The target is a ubiquitin-like protein from the fungus Glarea lozoyensis. Its binding site spans a strand edge, the neighbouring helix and nearby loops, where lysines surround a hydrophobic patch.

Target sequence: MSDNEMSPEEEKPKIDNTILIRLKNQSAQESTFKIKPTTLFEKIINAYAKMHGKKVDTFRFFFDGHRLQATDTPKSLEMADGDLVDVFLEQTGGGC

The starting design is a 94-residue helical minibinder: SEEEIEEIIEFFKTLVRAYTKKHDPSEFDDVFDLVYKIVDPEEREEMEEQYKLFKKKIKRLYKEKKKGKKKEKNEEKILKTMQIFQNYYLILLQ

Co-folded model of the target and the binder:
């Protein structure tokens, strides 16, 4: 802990009940999201797609080798602060 | 109002780019006010607390940069902190 005093109430890496989730794509670009453990992953999917100007079904998200669903939460996946989610482009098998 | 959300996010991005040169956080209050009007009243209290912490962290990081400690690393931290808060708004405005 730095002697600059993070905050009077002890600076946490996150605010009370938020965690940081890192999304890393195939080009090793990372986006970090501050969310609650109860936040639906749907919100992260939507935000990520909006950041990249793409449709929500453009990407597949994986944590610990398992594909994530829109109804998952950090709590249901037992994620910890700073955990990494891998992002891949969705396979499109022939133009429709 | 998806167009309003997009305009707010672009406004924030513009402020992030300008902040590295001007060091004037007052324009972030303008973005905060726009988001505040849109979000549900029940989320406003938490949002205010998060914004206070964001400004406090940015002020501290700027103070450390001004003292000359590892200037490039502190600039990186400031930008990352701002981008994380931008993403927080993206989540909140859904």
């Amino acid at each position: 802990m730095s002697d600059n005093e993070m905050s009077p109430e002890e600076e946490k890496p996150k605010i009370d009940n938020t965690i940081l989730i890192r999304l890393k794509n195939q080009s090793a670009q990372e986006s970090t999201f501050k969310i609650k453990p109860t936040t639906l992953f749907e919100k992260i999917i939507n935000a990520y797609a909006k950041m990249h100007g793409k449709k929500v079904d453009t990407f597949r998200f994986f944590f610990d080798g398992h594909r994530l669903q829109a109804t998952d939460t950090p709590k249901s996946l037992e994620m910890a602060d700073g955990d990494l989610v891998d992002v891949f482009l969705e396979q499109t098998g022939g133009g429709c | 109002s998806e167009e309003e959300i997009e305009e707010i996010i672009e406004f924030f991005k513009t402020l992030v780019r300008a902040y590295t040169k001007k060091h004037d956080p007052s324009e972030f209050d303008d973005v905060f006010d726009l988001v505040y009007k849109i979000v549900d009243p029940e989320e406003r209290e938490e949002m205010e607390e998060q914004y206070k912490l964001f400004k406090k962290k940015i002020k501290r990081l700027y103070k450390e940069k001004k003292k000359g400690k590892k200037k490039e690393k502190n600039e990186e931290k400031i930008l990352k902190t701002m981008q994380i808060f931008q993403n927080y708004y993206l989540i909140l405005l859904q």

All structures and binding effects here are inferred by computation, not measured.

At the start, the binder's fourth helix lies along target Thr32, Phe33 and Lys34 and reaches target Ala47. Binder Glu6 and Glu46 form salt bridges with target Lys50 and Lys36, respectively. Each round mutates the template, the best design so far.

Round 1 combines Arg60Phe, Glu64Asp and Ile84Pro, and computed binding goes down sharply. No reliable pose emerges. Positions 60 and 64 had no lasting contacts, whereas Ile84 rested against target Thr32 and Lys34. Proline there may distort the fourth helix, though its effect is not isolated.

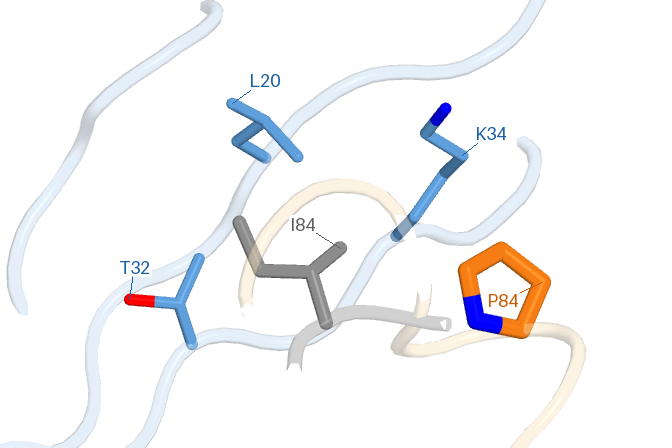
Ile84Pro, overlaid on the template's pose, near target Leu20, Thr32 and Lys34, with the old side chain gray, the new one orange and target residues blue. Each close-up shows one of several predicted models, with close polar atoms joined by dashes; a bond that most other predictions lack is treated as absent in the text.

In round 2, Glu46Asp, Glu64Asp and Gln94Asn are predicted to impair binding greatly. The binder's placement becomes uncertain. Besides the bridging Glu46, this shortens terminal Gln94, which leaned on target Lys43 and hydrogen-bonded to target Asn46; asparagine may lack the reach.

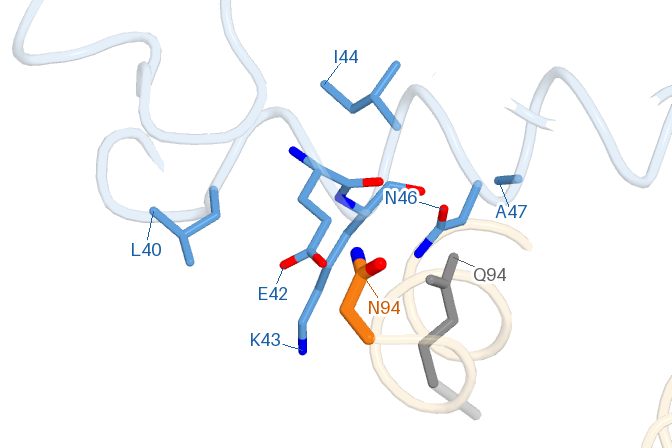
Gln94Asn, overlaid on the template's pose, near target Lys43, Asn46 and Ala47.

Round 3 tries Gln50Ile and Leu53Val, and computed binding falls steeply. In the third helix, Gln50 grazed target Ile15, Thr18 and Lys34, while Leu53 lay against target Ile15. No dependable complex forms, perhaps because both replacements are beta-branched and less suited to a helix.

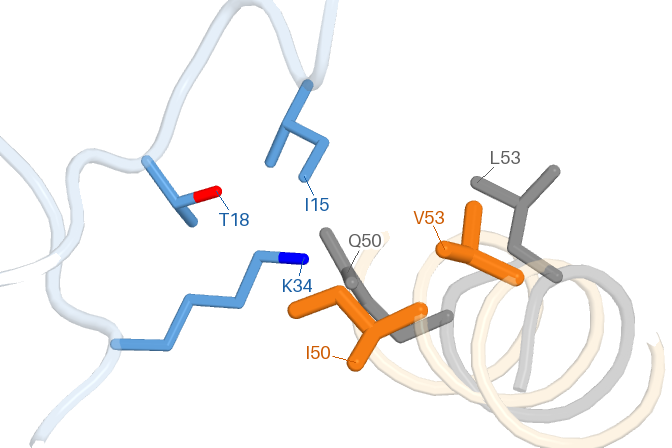
Gln50Ile and Leu53Val with target Ile15, Thr18 and Lys34.

Round 4 brings Lys56Tyr and Arg60Lys, which are predicted to improve binding. Neither third-helix position holds a contact before or after, so any effect is presumably indirect. Elsewhere, binder Ile91 gains contact with target Ala47. Both mutations enter the template.

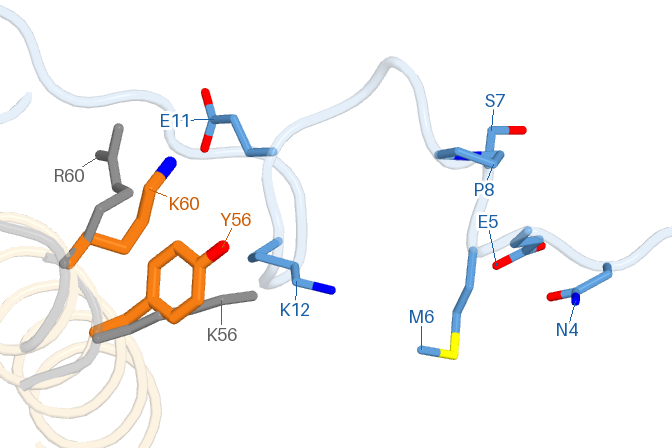
Arg60Lys and Lys56Tyr with target residues including Pro8, Glu11 and Lys12.

With Leu15Val and Tyr88Ser in round 5, computed binding drops heavily. The pose is unresolved. Leu15, in the first helix, had no regular target partner, but Tyr88 lay against target Lys34. An aromatic ring can cover a lysine's aliphatic stem, which serine is probably too small to do.

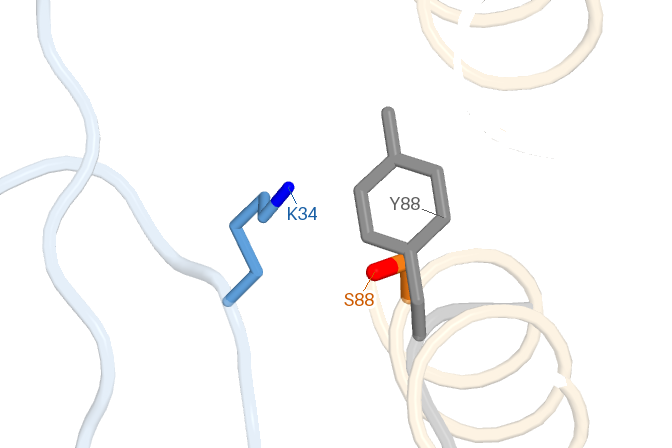
Tyr88Ser with target Lys34.

Round 6 pairs Gln50Leu with Lys59Arg and is predicted to impair binding severely. No trustworthy pose remains. Lys59 had no stable contact, but Gln50 in this template hydrogen-bonds to target Asp16, an interaction leucine cannot supply.

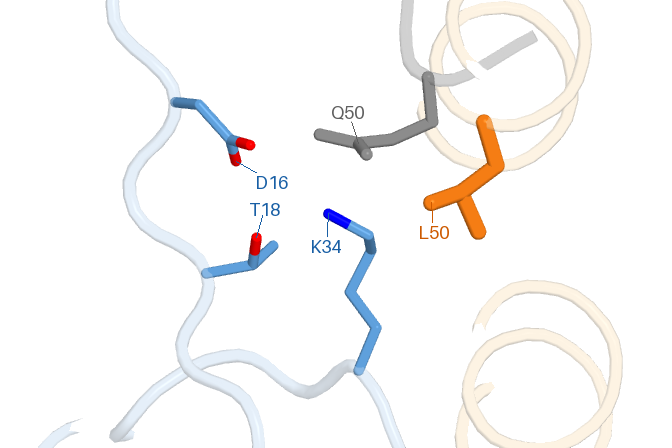
Gln50Leu, overlaid on the template's pose, near target Asp16, Thr18 and Lys34.

Round 7 makes Glu6Asp and Lys52Ala, and computed binding goes down. Asp6 keeps the salt bridge to target Lys50 but loses glutamate's packing against it. Ala52 brushes target Pro13, where lysine had no partner. Either mutation could be responsible.

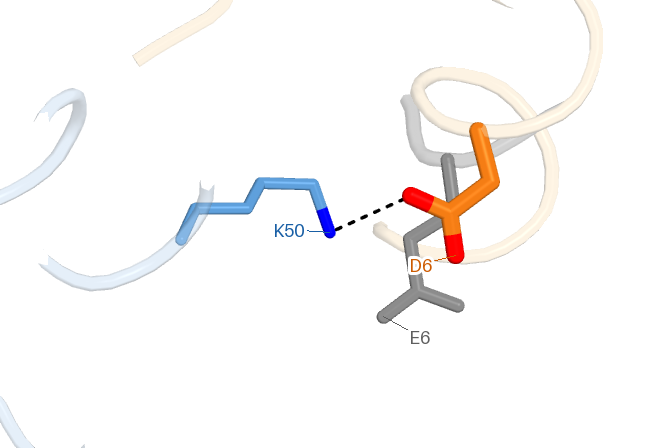
Glu6Asp with target Lys50.

In round 8, Glu4Lys, His23Ala and Gln50Leu send computed binding far down. The binder cannot be placed reliably. Of the replaced residues only Gln50 steadily engaged the target, again suggesting a role for its bond to target Asp16.

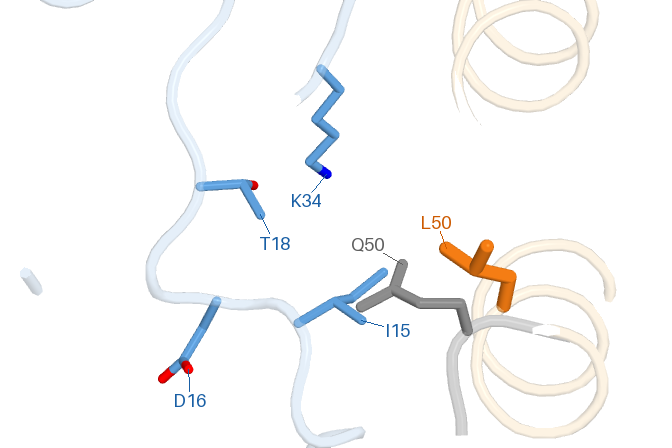
Gln50Leu with target Ile15, Asp16, Thr18 and Lys34.

Round 9 introduces Glu46Asp and Ile91Val, and computed binding goes up. Asp46 retains the salt bridge to target Lys36 without glutamate's packing. Val91 stays against target Phe33 and Lys43 but gives up Ile91's contacts with target Ile35, Ile44 and Ala47. Smaller side chains may seat the helices more comfortably, though the contacts alone do not explain the gain. Both are carried forward, and Glu46Asp is evidently tolerable in this setting despite round 2.

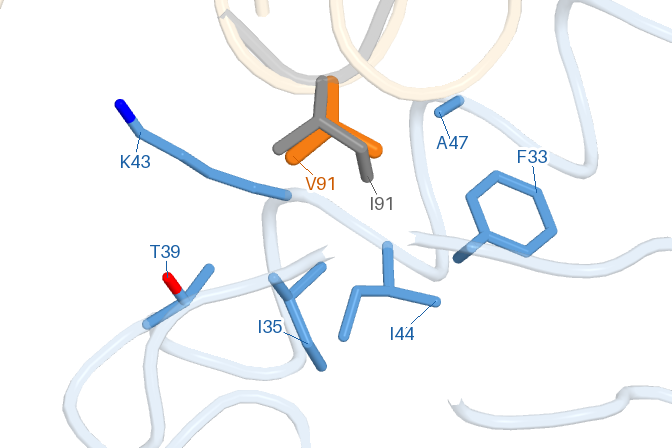
Ile91Val with target residues including Phe33, Ile35, Lys43 and Ala47.

Round 10 tests Glu2Val, Asp46Glu and Leu53Met, leaving computed binding about level. Val2 forfeits a salt bridge to target Lys50. Glu46 loses the bridge to target Lys36 and approaches the like-charged target Asp16. Met53 only skims that aspartate, whereas leucine sat against it and target Pro13. These apparent losses do not account for the neutral result, and the template stands.

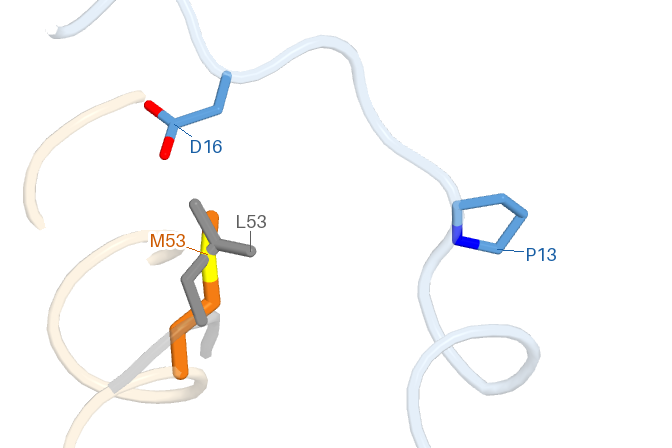
Leu53Met with target Pro13 and Asp16.

Gln50Leu and Leu53Phe, in round 11, are predicted to impair binding. Leu50 trades the hydrogen bond to target Asp16 for packing against target Thr18 and Lys34. Phe53 keeps none of leucine's contacts. The new hydrophobic contact seems insufficient to repay the loosened hold on the target loop.

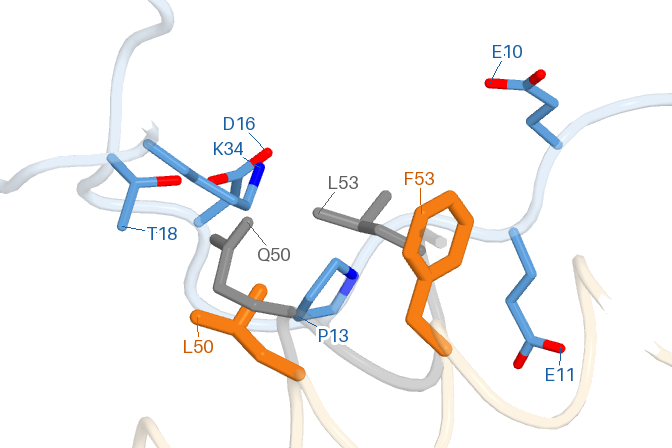
Gln50Leu and Leu53Phe with target residues including Pro13, Asp16, Thr18 and Lys34.

Round 12 installs Asp46Tyr, Glu49Phe and Tyr88Trp, and computed binding plunges. No credible pose is found. The mutations remove the carboxylate paired with target Lys36, replace an acid that grazed target Lys14, and enlarge the ring beside target Lys34. Lost charge pairing and added bulk are both plausible causes.

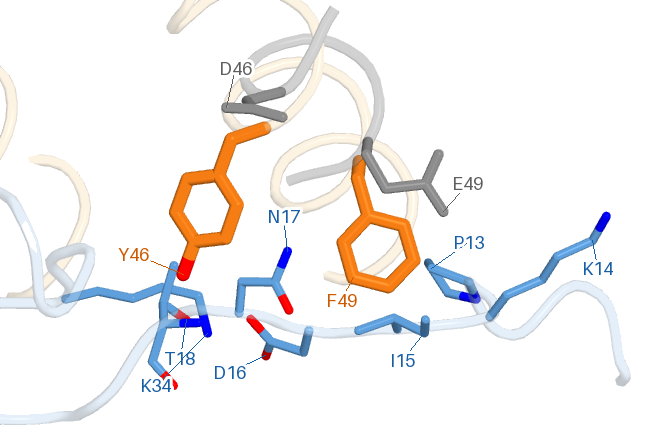
Glu49Phe and Asp46Tyr, overlaid on the template's pose, near target residues including Lys14, Asp16 and Lys34.

For round 13, Glu2Ser, Glu6Asp and Lys59Arg are predicted to improve binding. Ser2 replaces a salt bridge to target Lys50 with a hydrogen bond, Asp6 maintains its own bridge to that lysine, and position 59 still has no lasting partner. A hydroxyl and a carboxylate may suit the lysine's amine well, but no mutation can be credited alone. All three join the template, including Glu6Asp and Lys59Arg, which earlier accompanied predicted losses.

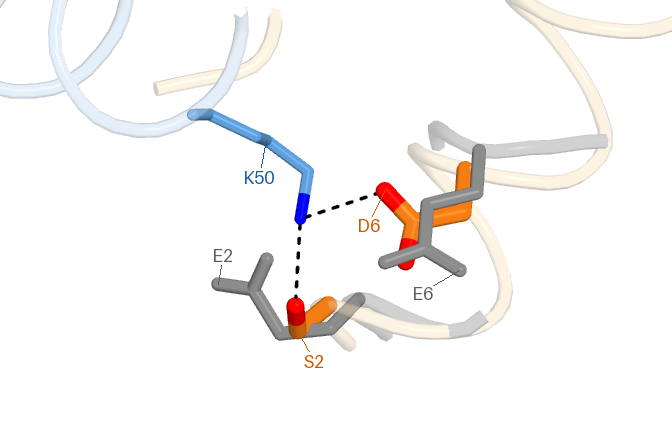
Glu6Asp and Glu2Ser with target Lys50.

Round 14 applies Glu43Arg and Leu90Ala, with a large fall in computed binding. The pose becomes indeterminate. Binder Glu43 formed a salt bridge with target Lys36, which arginine would repel. Leu90 covered target Ala47 and Met51, a hydrophobic surface that alanine probably leaves exposed.

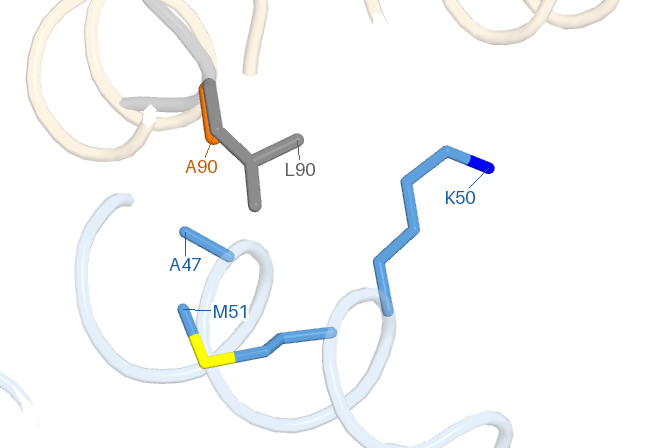
Leu90Ala, overlaid on the template's pose, near target Ala47, Lys50 and Met51.

In round 15, Ile38Val, Glu43Ala and Lys52Ala are predicted to impair binding markedly. Position 38, in the second helix, stays out of contact, and Ala52 again brushes target Pro13. Ala43 cannot bridge to target Lys36, and binder Asp46 loses its bridge too, suggesting that the acids work together.

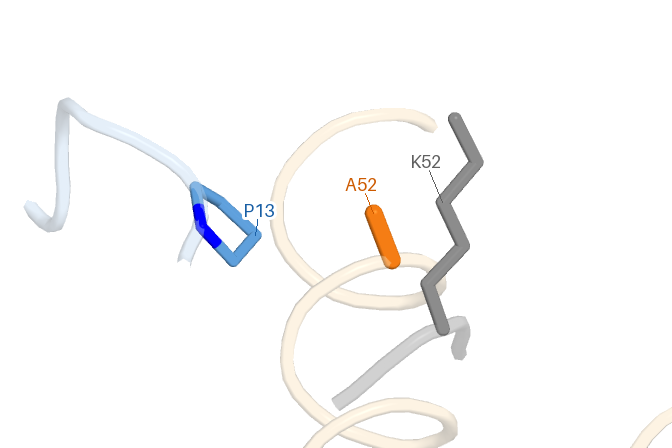
Lys52Ala with target Pro13.

Round 16 makes Ile5Met and Thr20Lys, and computed binding is essentially unchanged. Met5 meets target Lys50 more lightly than isoleucine did, and position 20 has no persistent contact either way. This packing appears forgiving, and the template is retained.

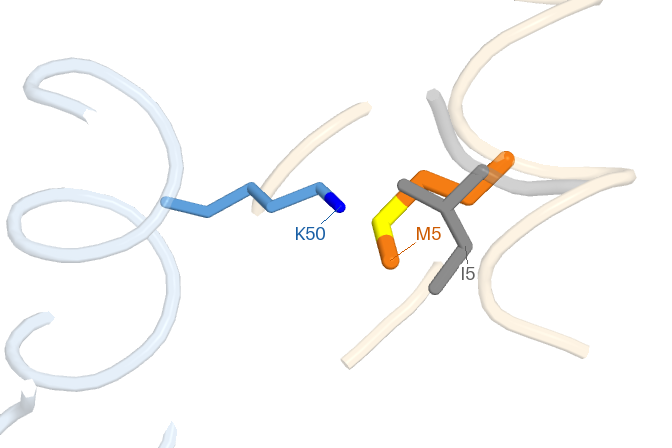
Ile5Met with target Lys50.

Round 17 combines Glu43Lys and Ile84Leu, and computed binding goes down steeply. The pose shifts. Leu84 extends isoleucine's contact with target Thr32 to target Leu20, Phe33 and Lys34. However, the bridge to target Lys36 is gone, and the binder's new Lys43 sits near the target's own Lys43. The charge reversal likely outweighs the broader packing.

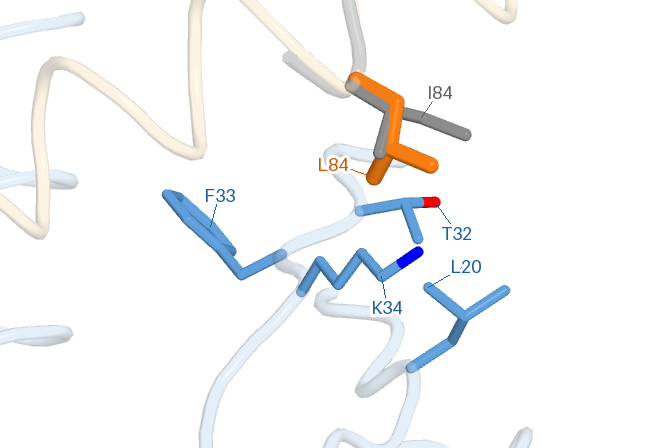
Ile84Leu with target Leu20, Thr32, Phe33 and Lys34.

Round 18 tries Ile9Leu, Gln50Leu and Glu75Leu, which are predicted to impair binding substantially. No convincing pose results. Positions 9 and 75 had no regular target partners, so the missing hydrogen bond to target Asp16 is again the visible suspect.

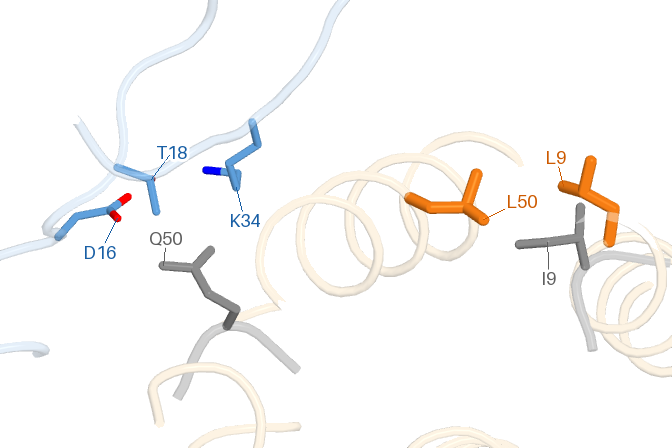
Gln50Leu and Ile9Leu, overlaid on the template's pose, with target Asp16, Thr18 and Lys34.

The best design is the template from round 13, carrying Glu2Ser, Glu6Asp, Glu46Asp, Lys56Tyr, Lys59Arg, Arg60Lys and Ile91Val. It is predicted to bind far better than the start, with a confidently modelled interface.

Final sequence: SSEEIDEIIEFFKTLVRAYTKKHDPSEFDDVFDLVYKIVDPEEREDMEEQYKLFKYKIRKLYKEKKKGKKKEKNEEKILKTMQIFQNYYLVLLQ

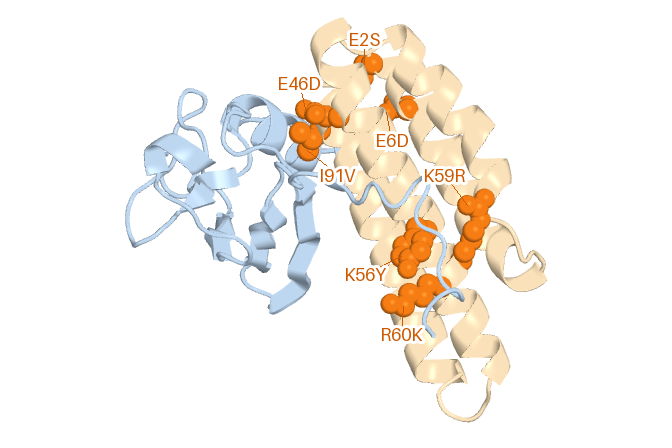
The final complex, with the target pale blue, the binder pale orange and side chains differing from the start as orange spheres.

For this target, the predictions favor a fourth helix with moderately sized hydrophobic residues: Ile84 against target Thr32, Leu90 over target Ala47 and Met51, and Val91 against target Phe33 and Lys43. Binder Tyr88 covers target Lys34 and Gln94 lies along the target helix, while Lys80 and Asn87 hydrogen-bond to target Thr32, the latter to its backbone.

Around that core, they favor acids at binder positions 43 and 46 for target Lys36, and Ser2 with Asp6 for target Lys50. On the loop side, they favor binder Gln50 donating a hydrogen bond to target Asp16 and Leu53 against target Pro13.

Since every round mixes mutations, the cautions are inferences. The predictions disfavor removing or reversing the charge at binder position 43, making position 50 hydrophobic, placing proline at 84, shrinking 88, 90 or 94, and crowding the interface with large aromatics. A wider set of contacts does not by itself raise computed binding.